Substitutions in a nanobody against ClpS

The target was the bacterial ATP-dependent Clp protease adapter protein ClpS.

Target sequence: MHNEKGKNGDEYRHDAFIMPKMRSKLQKPKLYRVLLLDDDYTPMDFVIFVLKSFFKKNFEEAMHIMLSVHQNGVGECGIYNYEVAEMKIIQVRECARQNEHPLQCVMEWK

Starting nanobody, numbered sequentially along the chain: QVQLQESGGGLVQPGGSLRLSCAASGFLYGNAFESWVRQAPGEGREWVSAINLRSGPTYYADSVKGRFTIARDNVKNTLYLLMDSLKSDDTAVYYCARIELNSSGRILRIIWGQGTQVTVSS

The two are predicted to dock like this:
């Protein structure tokens, strides 16, 4: 149950109740970029597999993002609300762990 | 070092066919990913097709599936893109790109050719 809240780089996330009318007025779409980070060990094919499997990328999109990870150290996988972004991060981390790769997946405010 | 030279581009009518070649010279590591990438005027690069030279799988962009075929002549170290049923949307400069990989599949370097123009027009 990861929809309650996250602490990873999101200090402004509140679980405290806000009045429904106030939340509606103050509720901006808080969107998060989900990112893959470069490392010295994760193979190219695994990065492509992750992008296709968890982020619905086709081959062309996955190649672009994978190369961004390699060339720039970071690749944007998608933009989601907090709950979906957290779920994606968990899925990628577990998949990487099961395949013994150190691939890191993180999120940041858009 | 490795150098790539594309050829085979040209002007063709819609529905026509064309074969692109990418000759690789220099010392070639066997563990590589070879691909075709295209760029239309004013647009970003699009990965069209690729082949993993170690394991054999081929890949295609959805926009070209069923029309384009990637192939490699390992004796001549030449990568091909056989393009059938060409459309105006296929007009672009086509580059070959070779991604050399270490034994664990990590990218060592990427080598780009200079490109060949394909123009599909009536």
């Amino acid at each position: 149950m990861h929809n309650e809240k996250g602490k990873n780089g999101d200090e402004y996330r509140h679980d405290a109740f806000i009045m429904p009318k106030m939340r509606s007025k103050l509720q901006k779409p808080k969107l998060y970029r989900v990112l893959l980070l470069d490392d010295d060990y994760t193979p190219m094919d695994f990065v492509i597999f992750v992008l296709k499997s968890f982020f619905k990328k086709n081959f062309e999109e996955a190649m672009h993002i994978m190369l961004s990870v390699h060339q720039n150290g970071v690749g944007e996988c998608g933009i989601y609300n907090y709950e979906v972004a957290e779920m994606k991060i968990i899925q990628v981390r577990e998949c990487a762990r099961q395949n013994e790769h150190p691939l890191q997946c993180v999120m940041e405010w858009k | 070092q490795v150098q790539l030279q594309e050829s085979g581009g040209g002007l063709v009518q819609p529905g026509g066919s064309l074969r692109l070649s990418c000759a690789a010279s220099g010392f070639l590591y066997g563990n590589a990913f070879e691909s075709w990438v295209r760029q239309a005027p004013g647009e970003g690069r699009e990965w069209v097709s690729a082949i993993n030279l170690r394991s054999g799988p081929t890949y295609y962009a959805d926009s070209v599936k069923g029309r384009f075929t990637i192939a490699r002549d390992n004796v001549k170290n030449t990568l091909y893109l056989l393009m059938d049923s060409l459309k105006s949307d296929d007009t672009a400069v086509y580059y070959c790109a070779r991604i050399e990989l270490n034994s664990s599949g990590r990218i060592l370097r990427i080598i780009w050719g200079q490109g060949t123009q394909v123009t599909v027009s009536s």

All structures and binding outcomes described here were computed, and none was measured.

Mutant 1. Y59W changed the binder's CDR2 residue Tyr59, which rested against target Phe59. The mutant was predicted to bind about as avidly as the parent sequence, at this point the starting design, and was not kept. Trp59 still met target Phe59, suggesting that either aromatic ring could serve.

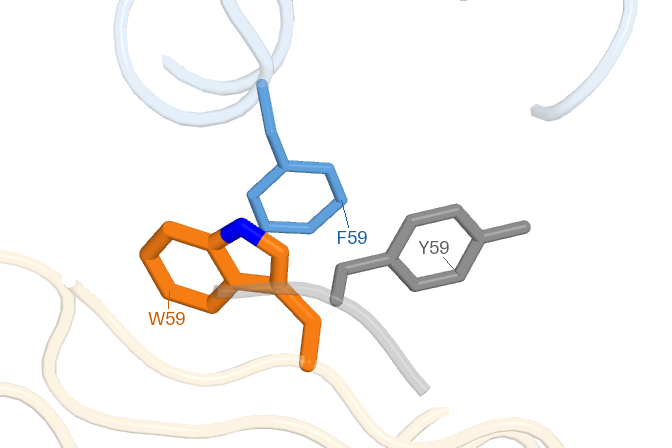
Y59W beside target Phe59, with the old side chain in gray, the new one in orange and the target in blue. In every panel, a dashed line is a polar contact in that particular model; the text goes by what most predictions agree on, which may be fewer bonds.

Mutant 2. G105W replaced Gly105 in CDR3, whose backbone hydrogen-bonded to that of target Met44. The computed call was far worse, and the parent sequence stayed. The mutant could not be placed reliably on the target. Such a close approach between backbones probably left no room for an indole ring.

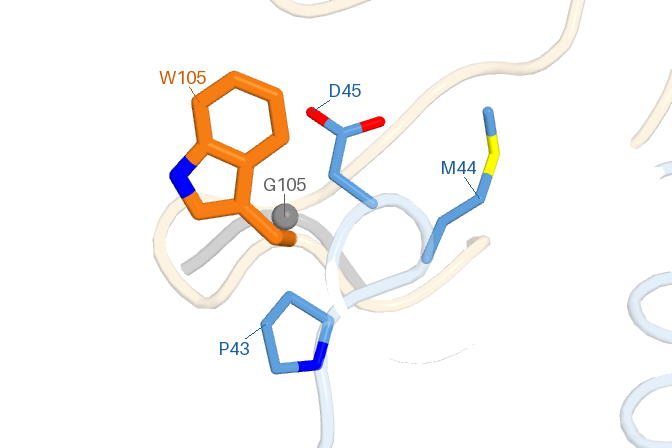
G105W overlaid on the parent's pose, with target Pro43, Met44 and Asp45.

Mutant 3. I107H altered CDR3 Ile107, which lay against target Met44, Met66 and His70. Predicted binding was far worse than that of the parent sequence, and the substitution was dropped. No dependable binding geometry emerged. A polar imidazole may have been a poor partner for this largely nonpolar patch.

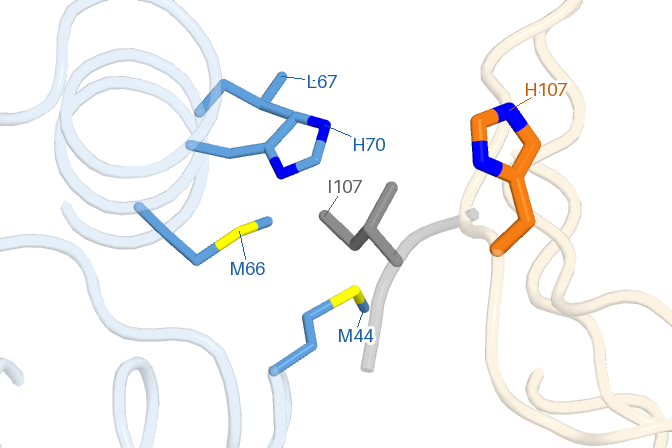
I107H superimposed on the parent's pose, with target Met44, Met66, Leu67 and His70.

Mutant 4. G105F put a phenyl ring at binder Gly105, the backbone partner of target Met44. It hurt modelled binding severely and was not retained. The complex was again uncertain. Both aromatic replacements pointed to a need for little bulk here, or for a loop shape that glycine adopts easily.

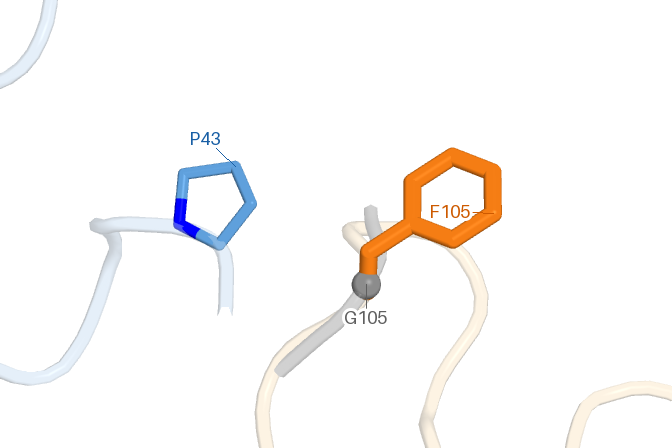
G105F with target Pro43.

Mutant 5. L101F+R106K changed two CDR3 residues. Leu101 touched target Met44, while Arg106 formed a salt bridge with target Asp38, hydrogen-bonded to the Asp39 backbone and leaned on Asp40. The mutant was expected to bind much as the parent sequence did, and was set aside. Lys106 preserved the links to this acidic target loop and added packing against Asp39, whereas Phe101 only grazed target Met44. The pair alone could not distinguish two neutral substitutions from two that cancelled.

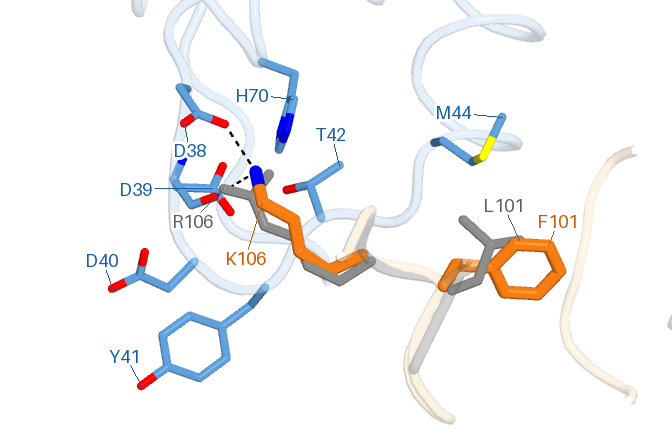
L101F+R106K with target Asp38, Asp39, Asp40, Tyr41, Thr42, Met44 and His70.

Mutant 6. R106K alone replaced the binder arginine that engaged target Asp38, Asp39 and Asp40. The predicted call was better, and this mutant became the parent sequence. Lys106 kept the positive charge, salt bridge, backbone hydrogen bond and packing, so the contacts did not explain the gain. By comparison, L101F appeared to have offset the benefit in mutant 5.

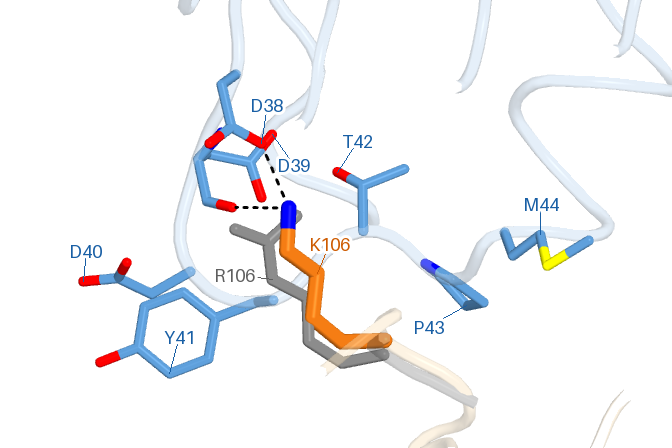
R106K with the target stretch from Asp38 to Met44.

Mutant 7. Y59Q exchanged binder Tyr59, the ring lying on target Phe59, for a flexible amide. Computed binding was far worse than that of the parent sequence, so tyrosine stayed. The nanobody took a different pose, with Gln59 against target Met44 and His70 and hydrogen-bonded to the latter. Aromatic packing at this position had probably helped to hold the original arrangement.

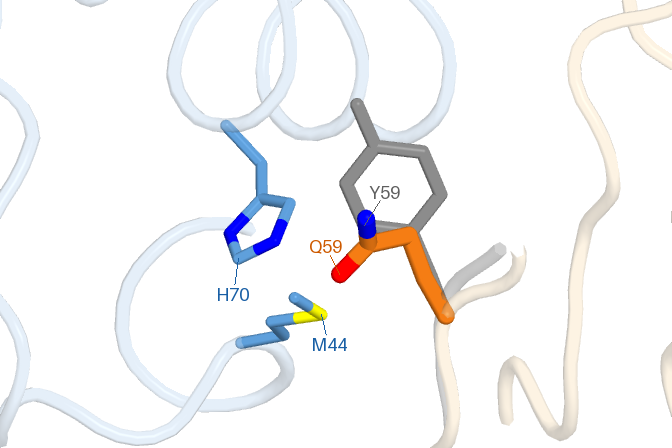
Y59Q with target Met44 and His70, the parent binder overlaid on the mutant's pose.

Mutant 8. T58I changed CDR2 Thr58, which had no persistent contact with the target. It helped predicted binding and was carried forward with R106K. Ile58 had no lasting contact either, and binder Ala50 lost its packing against target Phe59. The contacts offered no explanation, although an indirect effect on the shape of CDR2 was possible.

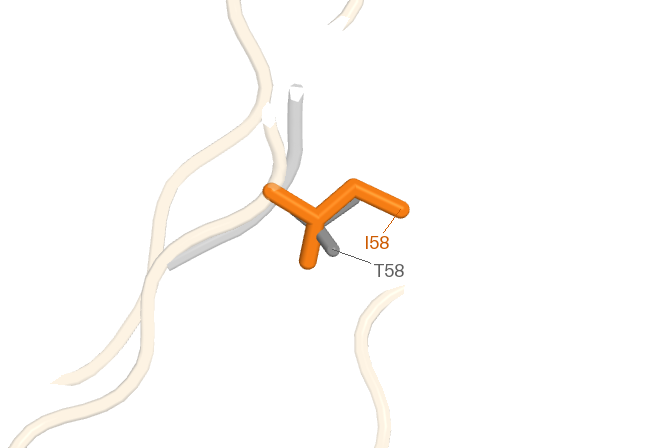
T58I, with no target residue near enough to be drawn.

Mutant 9. Y29S+F33M altered CDR1, where Tyr29 made no consistent target contact and Phe33 sat against target Met44, Phe59 and Met63. The mutant was predicted to bind more avidly than the parent sequence, and took its place. Ser29 remained uninvolved, and Met33 kept both target methionines but left Phe59. Binder Trp47, Ala50 and Lys106 gained packing against target Glu60, Phe59 and Tyr41, respectively, while binder Tyr59 lost a hydrogen bond to target Asp45. A flexible methionine may have let its neighbors settle, but neither substitution was tested alone.

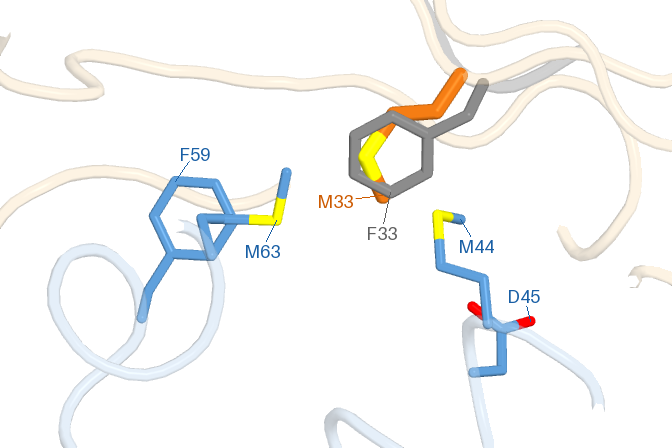
F33M with target Met44, Asp45, Phe59 and Met63.

Mutant 10. A50F+S104W enlarged CDR2 Ala50, which touched target Phe59, and CDR3 Ser104, which just brushed target Pro43. The modelled call was worse, and neither was kept. Phe50 reached target Phe59 and Met63, and Trp104 lay on target Tyr41 and hydrogen-bonded to its backbone. Other contacts also formed, but framework residues Arg45, Glu46 and Trp47 lost their respective links to target His64, Glu60 and Phe59. The added bulk may have shifted the framework, though the pair did not show which substitution was responsible.

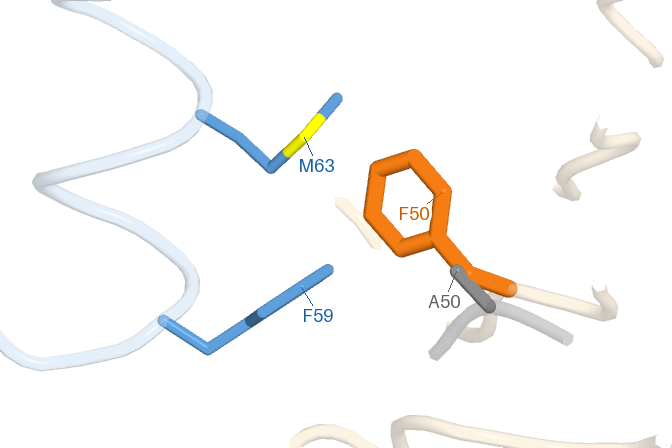
A50F with target Phe59 and Met63.

Mutant 11. S55V+I99M replaced CDR2 Ser55, a hydrogen-bond partner of target Asp45, and CDR3 Ile99, which contacted target Met44. Expected binding was worse than that of the parent sequence, which was retained. Val55 made no stable contact, and Met99 lay instead against target Met63, Met66 and Leu67. Binder Asn52 also lost its hydrogen bond to target Asp45, and binder Trp47 and Ala50 lost some packing. Depriving that carboxylate of both partners was a plausible cost, but could not be separated from the change at position 99.

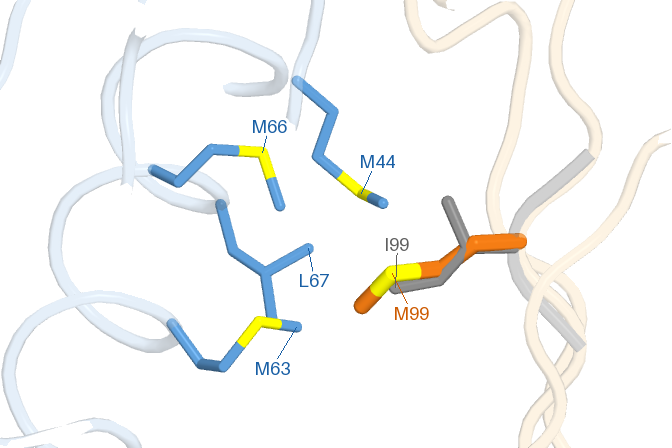
I99M with target Met44, Met63, Met66 and Leu67.

Mutant 12. S55H+I110L changed binder Ser55, bonded to target Asp45, together with CDR3 Ile110, which rested on target Leu67. The pair left predicted binding about the same and was not adopted. His55 had no regular target partner, while Leu110 maintained the nonpolar contact. The serine's hydrogen bond therefore seemed dispensable, at least with the one from binder Asn52 intact.

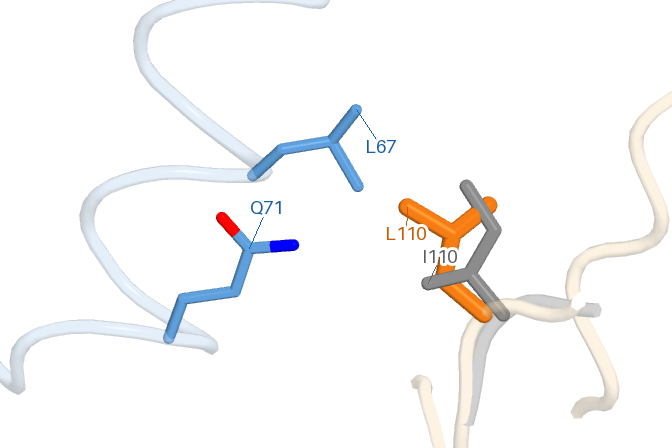
I110L with target Leu67 and Gln71.

Mutant 13. K106R restored arginine at binder Lys106, which engaged the target loop from Asp38 to Tyr41. The mutant was computed to bind about as avidly as the parent sequence, so lysine stayed. Arg106 kept those contacts and added packing and a hydrogen bond to the backbone at target Thr42. Lysine's earlier advantage apparently depended on the surrounding sequence, and here either positive side chain suited the acidic loop.

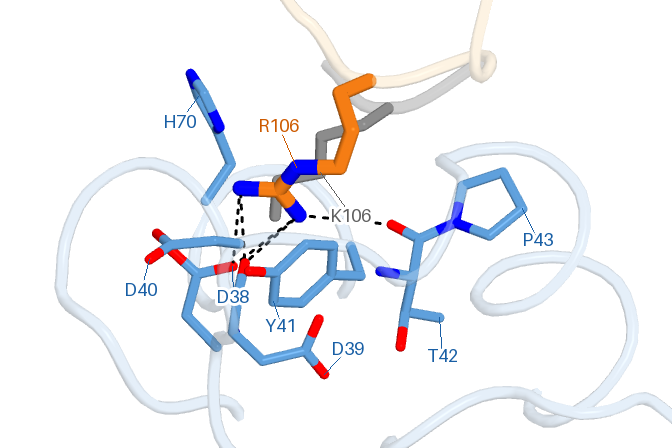
K106R with target Asp38 through Pro43 and His70.

Mutant 14. I107Y replaced binder Ile107, which in this parent touched target Met66 and His70. The predicted call was no real difference, and isoleucine remained. Tyr107 kept target His70 and traded Met66 for Leu67. Its larger ring may have supplied nonpolar surface that histidine could not, although the two were tested in different parent sequences.

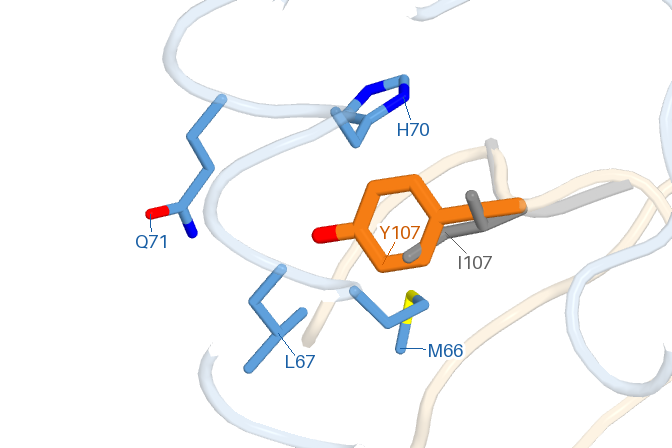
I107Y with target Met66, Leu67, His70 and Gln71.

Mutant 15. L101S shortened binder Leu101, which lay against target Met44. Modelled binding was on par with that of the parent sequence, and the substitution was not kept. Ser101 scarcely reached target Met44, and binder Ile110 left target Leu67, while binder Tyr59 gained a hydrogen bond to target Asp45 and contact with target Ile48. Either the leucine contributed little or these gains compensated. The apparent cost of phenylalanine here may thus have come from its bulk.

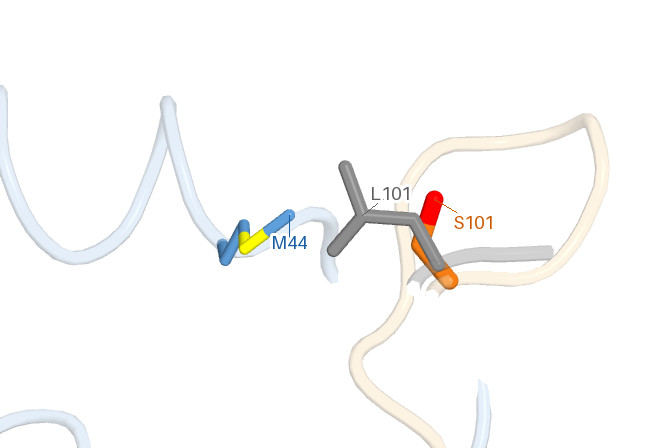
L101S with target Met44.

Mutant 16. Y59W was repeated in the current parent sequence, where binder Tyr59 still lay on target Phe59. It made no appreciable difference to predicted binding and was left out. Trp59 held the same contact. Target Phe59 gained binder Met33 as a neighbor and lost binder Trp47, which formed a backbone hydrogen bond with target Glu60. As before, an aromatic ring seemed sufficient.

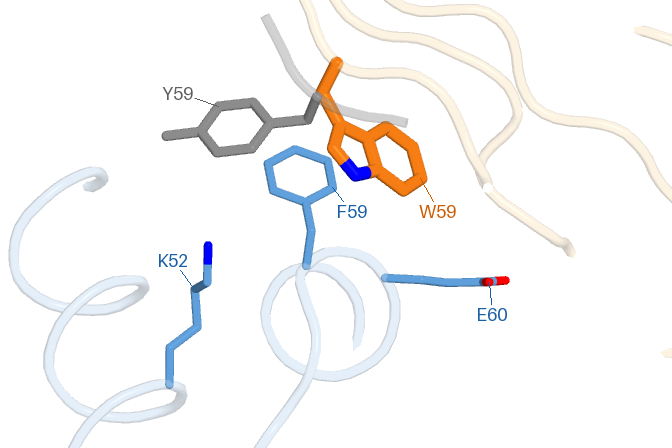
Y59W with target Lys52, Phe59 and Glu60.

Mutant 17. A50W replaced the methyl group of binder Ala50, next to target Phe59, with an indole. The mutant was predicted to bind far less avidly than the parent sequence and was discarded. Trp50 touched target Phe59 and Met63, but binder Arg45, Glu46 and Trp47 lost the same contacts as in mutant 10. This single substitution supported the inference that bulk at position 50 pushed the framework out of place on the target helix.

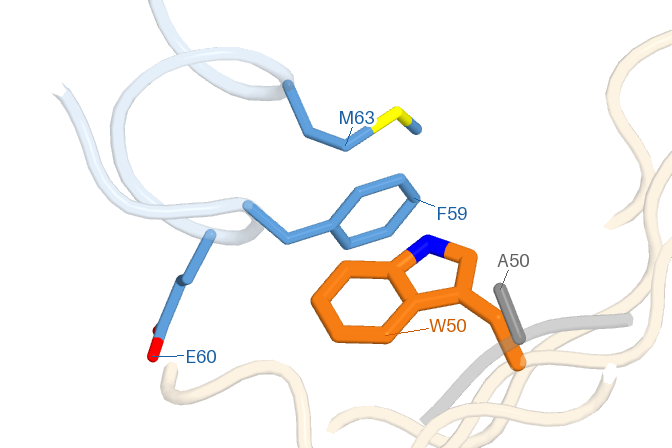
A50W with target Phe59, Glu60 and Met63.

The best design overall was mutant 9, carrying Y29S+F33M+T58I+R106K. It was predicted to bind far better than the starting nanobody, and its interface was modelled with confidence.

Final sequence: QVQLQESGGGLVQPGGSLRLSCAASGFLSGNAMESWVRQAPGEGREWVSAINLRSGPIYYADSVKGRFTIARDNVKNTLYLLMDSLKSDDTAVYYCARIELNSSGKILRIIWGQGTQVTVSS

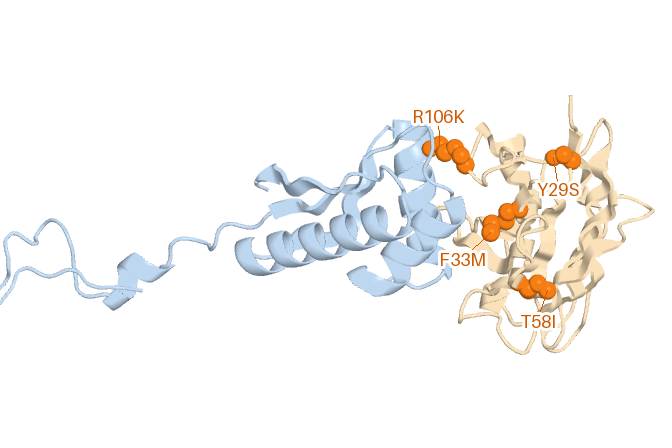
The final complex, with ClpS in pale blue, the binder in pale orange and the side chains of Y29S+F33M+T58I+R106K as orange spheres.

The predictions favored a binder that covered the nonpolar helical surface of ClpS with closely fitting hydrophobic side chains. Binder Met33 met target Met44 and Met63, and framework Trp47 spanned target Phe59, Glu60, Met63, His64 and Leu67. From CDR3, Ile99 and Leu101 lay on target Met44, although serine was tolerated at 101. Binder position 59 called for an aromatic ring against target Phe59, position 107 for isoleucine or tyrosine near target His70, and position 110 accepted isoleucine or leucine against target Leu67. Ile58 and the Ser29 and Met33 pair were also favored in the binder, for less certain reasons.

Around that surface, the favored designs placed lysine or arginine at binder position 106 against target Asp38, paired the backbone of binder Gly105 with that of target Met44, and offered target Asp45 a hydrogen bond from binder Asn52. The predictions argued against large aromatic residues at binder positions 50 and 105, glutamine at 59, histidine at 107 and the S55V+I99M combination, even where the new side chains made contacts of their own.